Client: The target is a TonB C-terminal domain-containing protein from Methylopila: MRLVRRLALGLAALSLLASPATAAGPGWAKCSGDVVNTGGAPEPTRRDIEKYHRTIVGMIMMHMRPPGGAYLIRGRGRTVVRFTLDRTGKLLRAEVAETSGSASFDREAVKIVRRASDWFPAMPAGYPCAQKSFSQPISFSQRRTPVF
The starting minibinder is: MMTYVDYLYKIYKDKSERMRKIYKLYLKVKELAESGDPKLFDNASEFFLLMRDFIKENPVIDKDGYLLEPLYA

Modelled complex:
Amino acid sequence: MRLVRRLALGLAALSLLASPATAAGPGWAKCSGDVVNTGGAPEPTRRDIEKYHRTIVGMIMMHMRPPGGAYLIRGRGRTVVRFTLDRTGKLLRAEVAETSGSASFDREAVKIVRRASDWFPAMPAGYPCAQKSFSQPISFSQRRTPVF
Amino acid sequence: MMTYVDYLYKIYKDKSERMRKIYKLYLKVKELAESGDPKLFDNASEFFLLMRDFIKENPVIDKDGYLLEPLYA
């Protein structure tokens, strides 16, 4: 049931199809893709976008696994995953933007984002862009503590 | 498969009221996400902030003696 909850969006599912004839609102938000017709919904505030971003990061955090048997990394790992969502919260693409130096950790970082994406809600109503890209560090430290 | 949140809960549930509260919020966030409830945003945002702070303050050592520290920007 929950795995296909993309249609359940959190609410502001009044998104409209993009229209070439519809001008974007003025906006501090500069789209990296198409602008959409929002049907007059108010543009989200910066605080609304920050809350959305924290929600996305929370979903990613919920889908991390402890390191160890499944992927072996000793020391510190940091992968930056660049990913793009549409307005419904659907993951359009995900890729390694900055490698950790470990292929297995990089693959797990992308997998974490892909697993979490089943839980990504729709963007706030009034968001003017068809897509939004994120660059999310996925970090893990598995280092030996000083001997005991 | 066990998530990191479930792993922390297993370790701390009997030792930390704070972790018990975080885990309750984690379950609520899952429920809100599944139902599409707009309360998801506030609750997931709070969950992230509380987990971030908990992890910084409560490091975990695995069976091989390694400190586990998921670090987020």
């Amino acid at each position: 049931m929950r795995l296909v909850r993309r249609l359940a969006l959190g609410l502001a599912a009044l998104s409209l199809l993009a229209s070439p004839a519809t001008a974007a609102g003025p906006g501090w938000a500069k789209c990296s893709g198409d602008v959409v017709n929002t049907g007059g919904a108010p543009e989200p505030t910066r605080r609304d976008i920050e809350k959305y971003h924290r929600t996305i990061v929370g979903m990613i955090m919920m889908h991390m696994r402890p390191p160890g048997g499944a992927y072996l990394i000793r020391g510190r790992g940091r992968t930056v995953v660049r990913f793009t969502l549409d307005r419904t919260g659907k993951l359009l693409r995900a890729e390694v933007a900055e490698t950790s130096g470990s292929a297995s950790f990089d693959r797990e970082a992308v997998k974490i984002v892909r697993r979490a994406s089943d839980w990504f809600p729709a963007m706030p109503a009034g968001y003017p862009c068809a897509q939004k890209s994120f660059s999310q560090p996925i970090s893990f430290s598995q280092r030996r503590t000083p001997v005991f | 498969m066990m998530t990191y949140v479930d792993y922390l809960y297993k370790i701390y549930k009997d030792k930390s009221e704070r972790m018990r509260k975080i885990y309750k919020l984690y379950l609520k966030v899952k429920e809100l996400a599944e139902s599409g409830d707009p309360k998801l945003f506030d609750n997931a945002s709070e969950f992230f902030l509380l987990m971030r702070d908990f992890i910084k303050e409560n490091p975990v050592i695995d069976k091989d003696g390694y400190l586990l520290e998921p670090l987020y920007a």

Consultant: All structures and binding outcomes here are computed predictions, not measurements.

Client: The first trial makes K63D in binder helix 4, with P70Q and Y72F in the tail. Classify the predicted effect on affinity: enhancing, neutral or detrimental?

Consultant: Neutral, so the start remains the baseline. Without its hydroxyl, F72 keeps target M61 and M64 and adds V57, I60 and Q136, a mostly hydrophobic patch. Q70 retains the proline's contacts with target M64 and F140, and position 63 has no lasting contact either way.

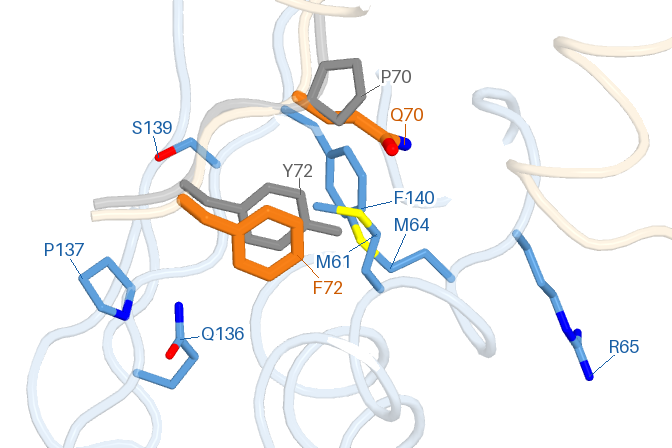
Y72F and P70Q near target M61, M64 and F140, with old side chains gray, new ones orange and target residues blue. In every panel, a dashed line is a polar contact in that particular model; the description keeps to bonds found in a majority of the models.

Client: What do F41W in helix 3 and the strand substitutions Y66L and E69I do to the modelled strength of the complex?

Consultant: They weaken it. W41 reaches target M123 and P124 but gives up side-chain packing against T55. L66 loses most of the tyrosine's contacts, and uncharged I69 forfeits a salt bridge to target R143 and a backbone hydrogen bond to S141.

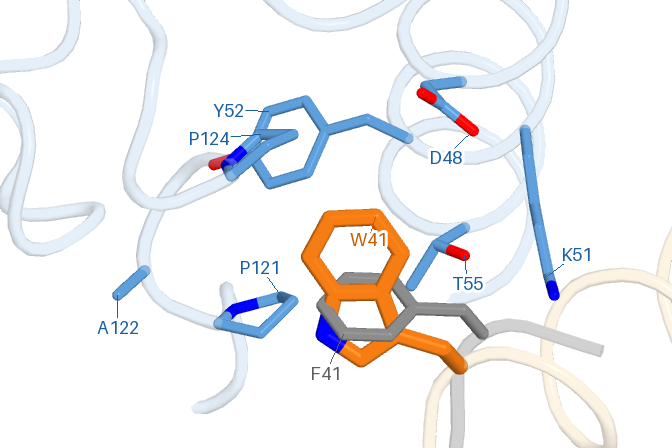
F41W beside target K51, Y52, T55 and P121.

Client: Say what M1F at the N-terminus, Y4F in helix 1 and S45G in helix 3 do to the predicted interaction.

Consultant: They loosen it greatly. Both phenylalanines preserve the old contacts, including position 4's backbone hydrogen bond to target M64. G45 loses serine's hydrogen bond to target R54, and glycine may also destabilize the helix, though its share is uncertain.

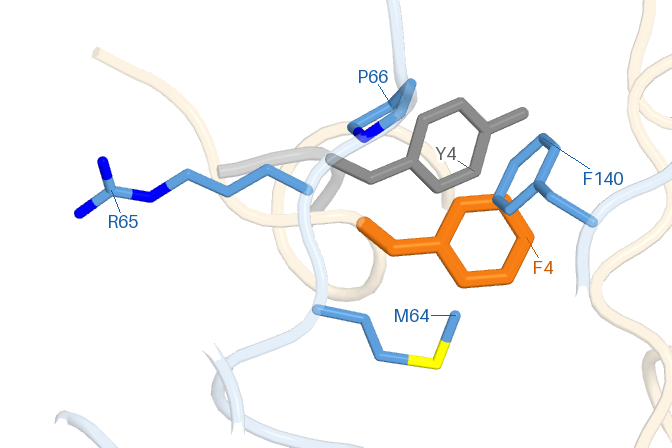
Y4F beside target M64, P66 and F140.

Client: Does the variant with A44W, F48H and L49M, all in helix 3, represent an improvement in predicted binding?

Consultant: No, a large regression, with no reliable placement of the binder. In the baseline, A44 sits against target T55, F48 covers R54, V57 and M61, and L49 touches R54. Tryptophan may not fit, and histidine may be too polar for that patch.

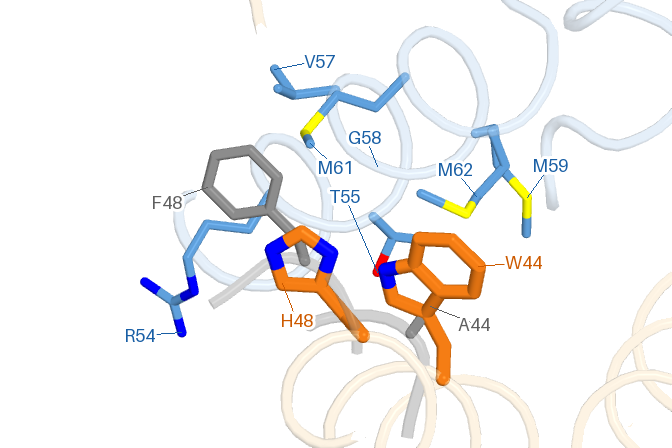
A44W and F48H near target R54, T55, V57 and M61.

Client: How would you classify the predicted effect of V5S in helix 1, S35E in helix 2 and P38Y in helix 3?

Consultant: Strongly detrimental, and the binding mode becomes uncertain. V5 only grazes target M61 and M62, and the other two lack stable target contacts, so the interface offers little explanation. The binder's own fold may suffer.

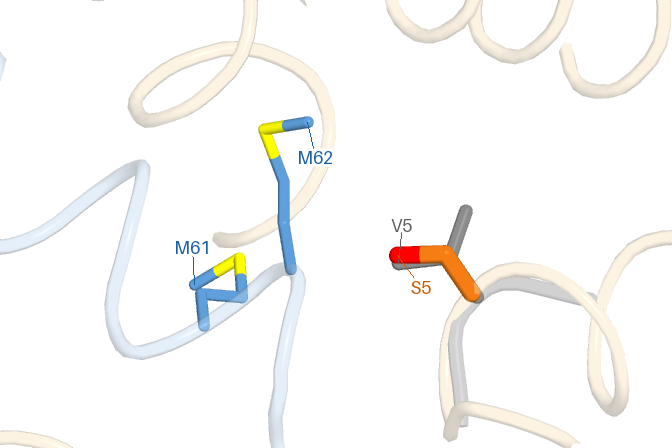
V5S near target M61 and M62.

Client: What do E34F in helix 2, plus F41E and F47Y in helix 3, do to the complex's computed strength?

Consultant: They weaken it sharply. E41 keeps target T55 but loses K51, Y52 and P121, suggesting that a carboxylate substitutes poorly for the ring. F34 largely slips off target W119, while Y47 still lies against M61 and M62.

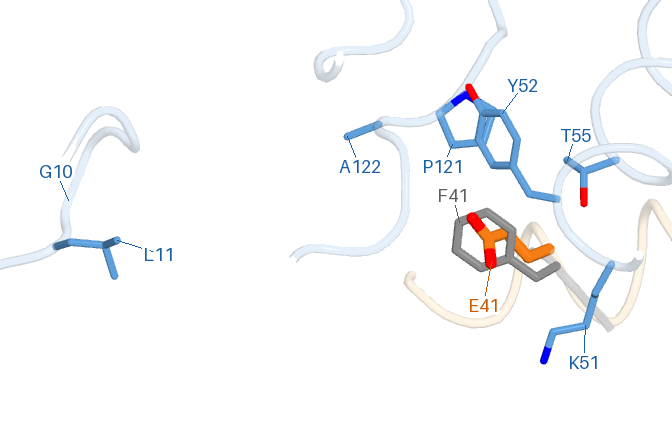
F41E beside target K51, Y52, T55 and P121.

Client: Say what A33F in helix 2, D62E in helix 4 and L71P in the tail do to the modelled interaction.

Consultant: They tighten it, giving a new baseline with a shifted pose. F33 keeps target W119 and adds M59, plausibly filling hydrophobic space that alanine leaves open. P71, lacking an amide hydrogen, trades a backbone hydrogen bond with target S139 for contact with H53 and V57. Position 62 stays marginal. No substitution can be credited alone.

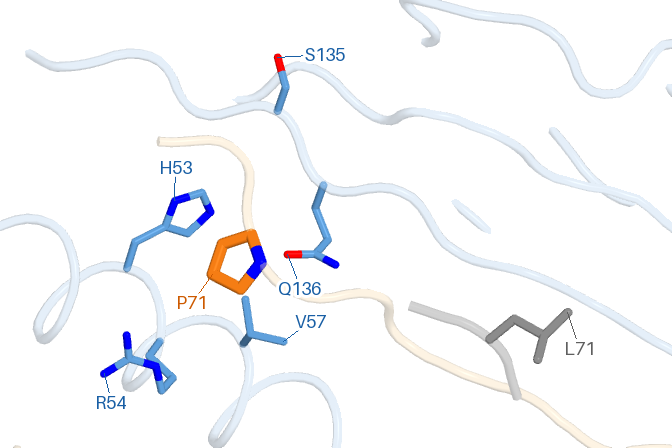
L71P near target H53 and V57, with the old binder laid onto the new pose.

Client: Is predicted binding improved by F33L in helix 2, with F41I and D42E in helix 3?

Consultant: No, it regresses badly, and the pose moves. The smaller L33 loses target M59, I41 loses side-chain packing against T55, and E42 drops the salt bridge to K51 despite keeping its charge. Shape and length seem to matter here.

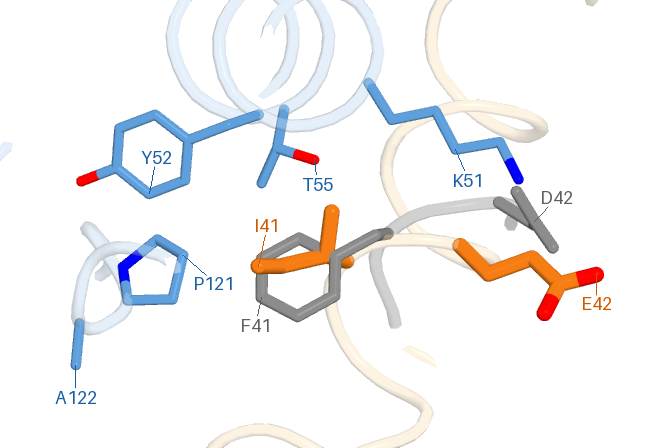
F41I and D42E near target K51, Y52 and T55.

Client: Classify V29P and F33M in helix 2, together with F47R in helix 3, by their expected effect on affinity.

Consultant: Very detrimental, with no trustworthy pose. The original residues cover target G58, M59, M61, M62 and W119. Proline probably disrupts helix 2, methionine removes a ring, and arginine brings charge to a hydrophobic surface.

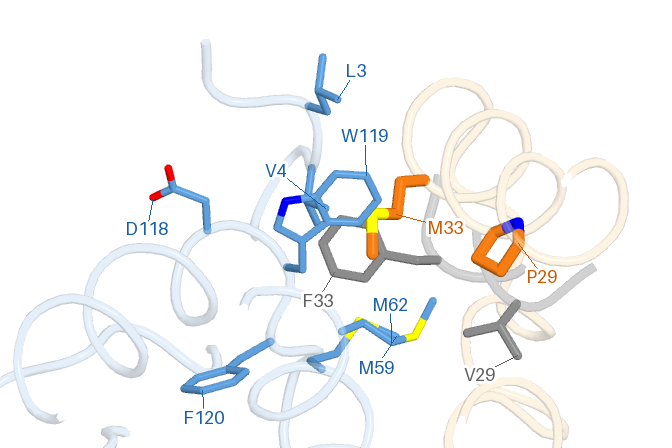
F33M and V29P near target M59, M62 and W119.

Client: What happens to the complex's predicted strength with Y4L and V5L in helix 1 and A73E at the C-terminus?

Consultant: Nothing notable, so the baseline stays. L4 keeps the backbone hydrogen bond to target M64, which needs no ring, and swaps P67 for R65. L5 has no persistent contact. E73 gains a salt bridge to target R54, without net benefit in this combination.

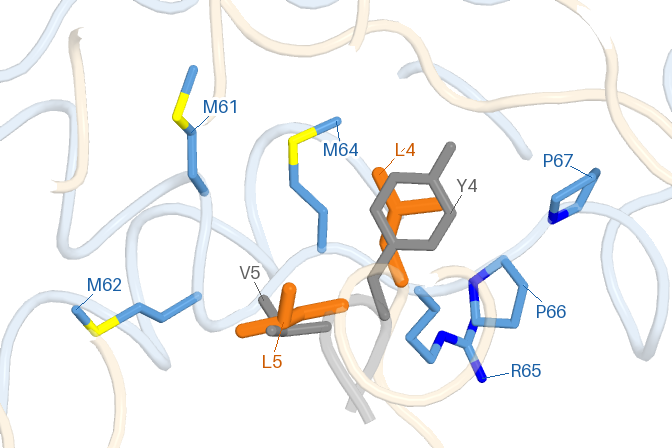
Y4L and V5L near target M62, M64 and P67.

Client: Say how Y26L in helix 2, S45E in helix 3 and L68M in the strand affect the computed interaction.

Consultant: They loosen it severely, leaving the docking unresolved. In the baseline, Y26 meets target M62, S45 meets R54, and L68 nestles among V57, I60, M61, M64 and I138. Glutamate might seem suited to R54, but any of these substitutions could spoil the fit.

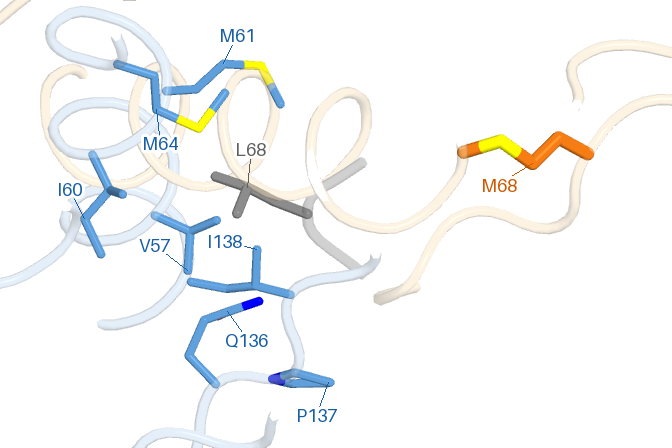
L68M among target V57, I60, M61, M64 and I138, with the variant laid onto the baseline pose.

Client: Do E46D in helix 3, K63D in helix 4 and L68V in the strand improve modelled binding?

Consultant: No, it regresses. The shorter V68 loses target V57 and I138, and the pose shifts, breaking binder Y4's backbone bond to target M64. D63 removes a positive charge near target R143, evidently without compensating. Position 46 stays out of steady contact.

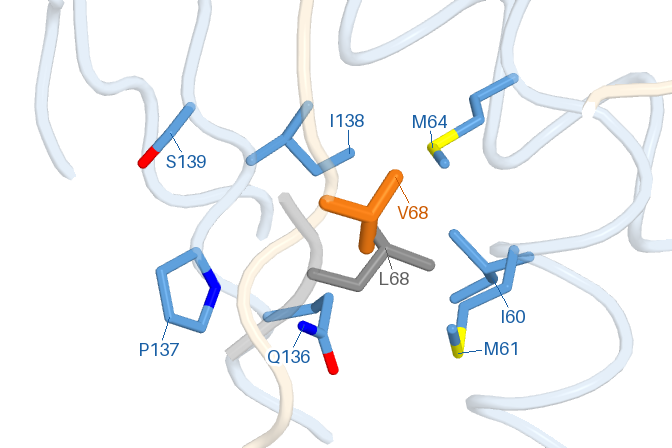
L68V near target I60, M61, M64 and I138.

Client: Are D42Y and A44H in helix 3, with K63T in helix 4, predicted to be enhancing, neutral or detrimental?

Consultant: Heavily detrimental, and no dependable complex emerges. Tyrosine cannot replace aspartate's salt bridge to target K51, and histidine may crowd T55. K63's hydrogen bond to target S141 involves backbone, so threonine's role is unclear.

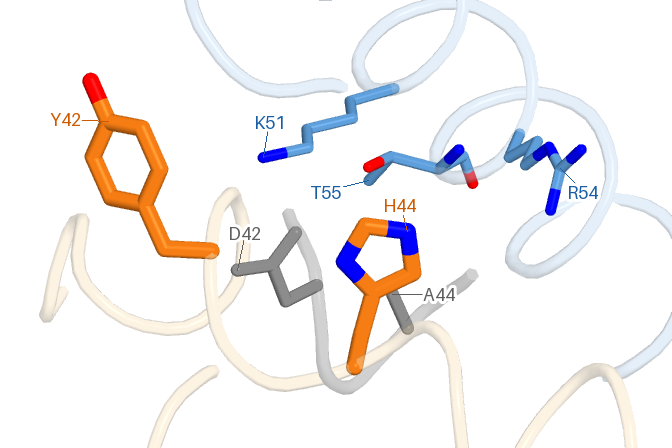
A44H and D42Y near target K51, R54 and T55.

Client: What do L40Y and L49F in helix 3, plus P70L in the tail, do to the expected strength of the complex?

Consultant: Nothing notable. Y40 keeps target P121 and exchanges T55 for M59, which binder F33 relinquishes. F49 still contacts target R54, and position 70 remains peripheral. These sites seem to accommodate larger hydrophobic groups, but the baseline is unchanged.

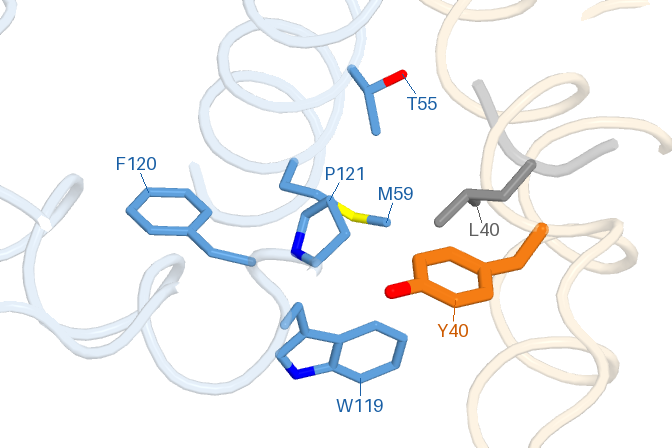
L40Y near target T55, M59 and P121.

Client: Say what D64S, in the loop before the strand, does to the predicted interaction alongside P70Q and A73E in the tail.

Consultant: Together they tighten it and become the baseline. S64 rests against target R143, where aspartate hydrogen-bonds to the backbone. E73 gains target H53 and a salt bridge to K132, while Q70 makes only glancing contacts. Binder Y66 adds a hydrogen bond to target R65's backbone. Both tail substitutions appear in earlier neutral trials, so D64S or the combination may be responsible.

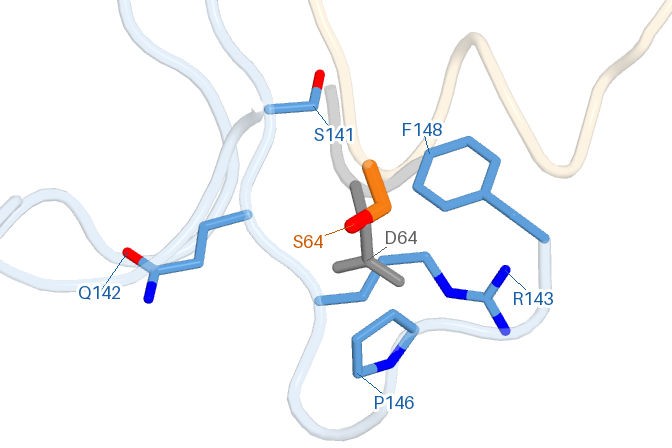
D64S near target S141, Q142 and R143.

Client: Does combining L8I in helix 1, E34D in helix 2 and A44D in helix 3 improve computed binding?

Consultant: No, it is far worse, with no credible binding pose. D44 probably forces a charge into the close contact with target T55, and D34 may fall short of W119. L8 has no consistent target contact to lose.

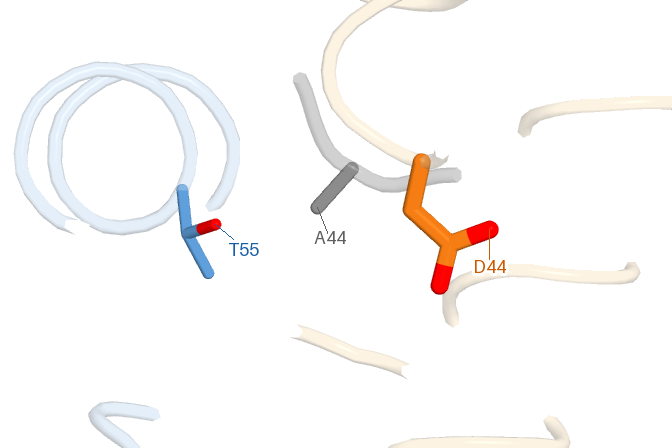
A44D beside target T55, with the variant laid onto the baseline pose.

Client: Classify the modelled effect on affinity of S45L and L49F in helix 3, with the terminal E73P.

Consultant: Detrimental. L45 still touches target R54 but cannot make serine's hydrogen bond, and F49 drifts off it. P73 gains a backbone hydrogen bond to R54 but loses target H53 and the K132 salt bridge. Those lost polar pairings may explain the decline.

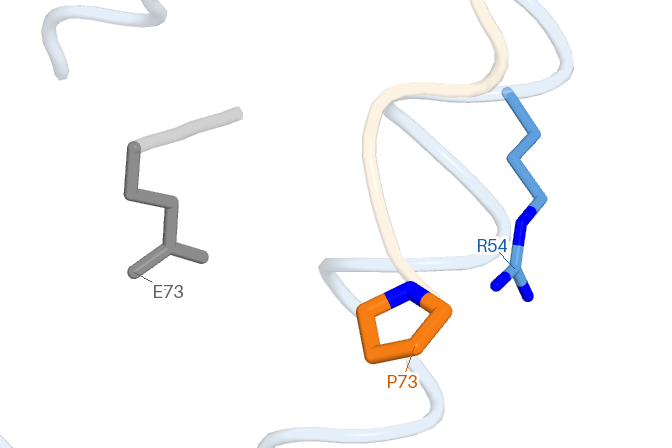
E73P near target R54, with the old binder laid onto the new pose.

Client: What do F41N and A44L in helix 3, and Y66F in the strand, do to the complex's predicted strength?

Consultant: They weaken it greatly. N41 loses target K51 and Y52. L44 reaches target G58 and M59, yet binder L40 loses M59 and P121, suggesting that the bulk displaces the helix. Lacking a hydroxyl, F66 also loses the hydrogen bonds to target R65 and Y71.

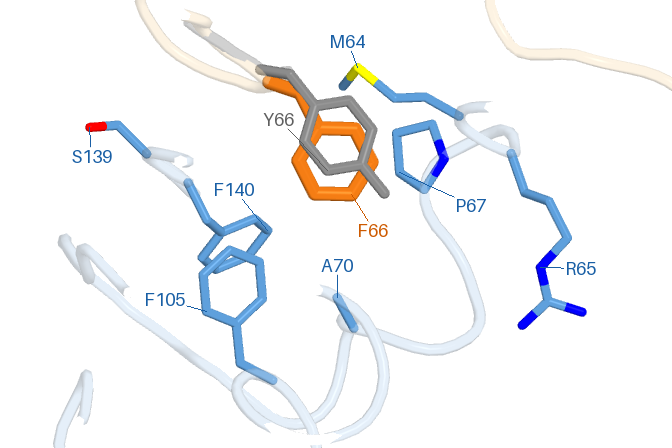
Y66F near target M64, R65, F105 and F140.

Client: Which design is best overall?

Consultant: The one carrying A33F, D62E, D64S, P70Q, L71P and A73E, predicted to bind far better than the start: MMTYVDYLYKIYKDKSERMRKIYKLYLKVKELFESGDPKLFDNASEFFLLMRDFIKENPVIEKSGYLLEQPYE

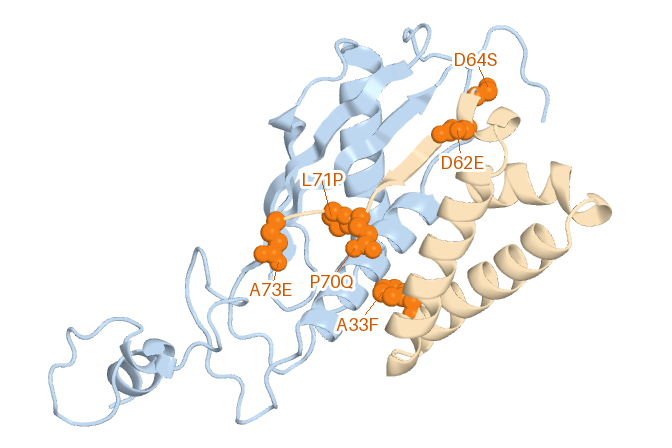
The final complex, with the target pale blue, the binder pale orange and side chains differing from the start as orange spheres.

Client: What does this target want from a binder?

Consultant: The predictions favor hydrophobic coverage of the target helix spanning K51 to M62. Binder F41 lies against target K51, Y52, T55 and P121, F33 spans M59 and W119, F47 and F48 cover M61, and L68 fills the patch around V57, I60 and I138.

Around this core, they favor binder D42 paired with target K51, S45 with R54, E73 with K132, and Y66 with R65 and Y71. Backbone bonds from binder positions 4, 65, 67 and 72 hold target M64, S141, S139 and S135. Positions 4, 40 and 70 tolerate some variation.

The predictions disfavor enlarging or charging A44, replacing F41, shrinking F33 or L68, and removing S45's hydroxyl. Since every trial combines substitutions, each single-position preference remains an inference.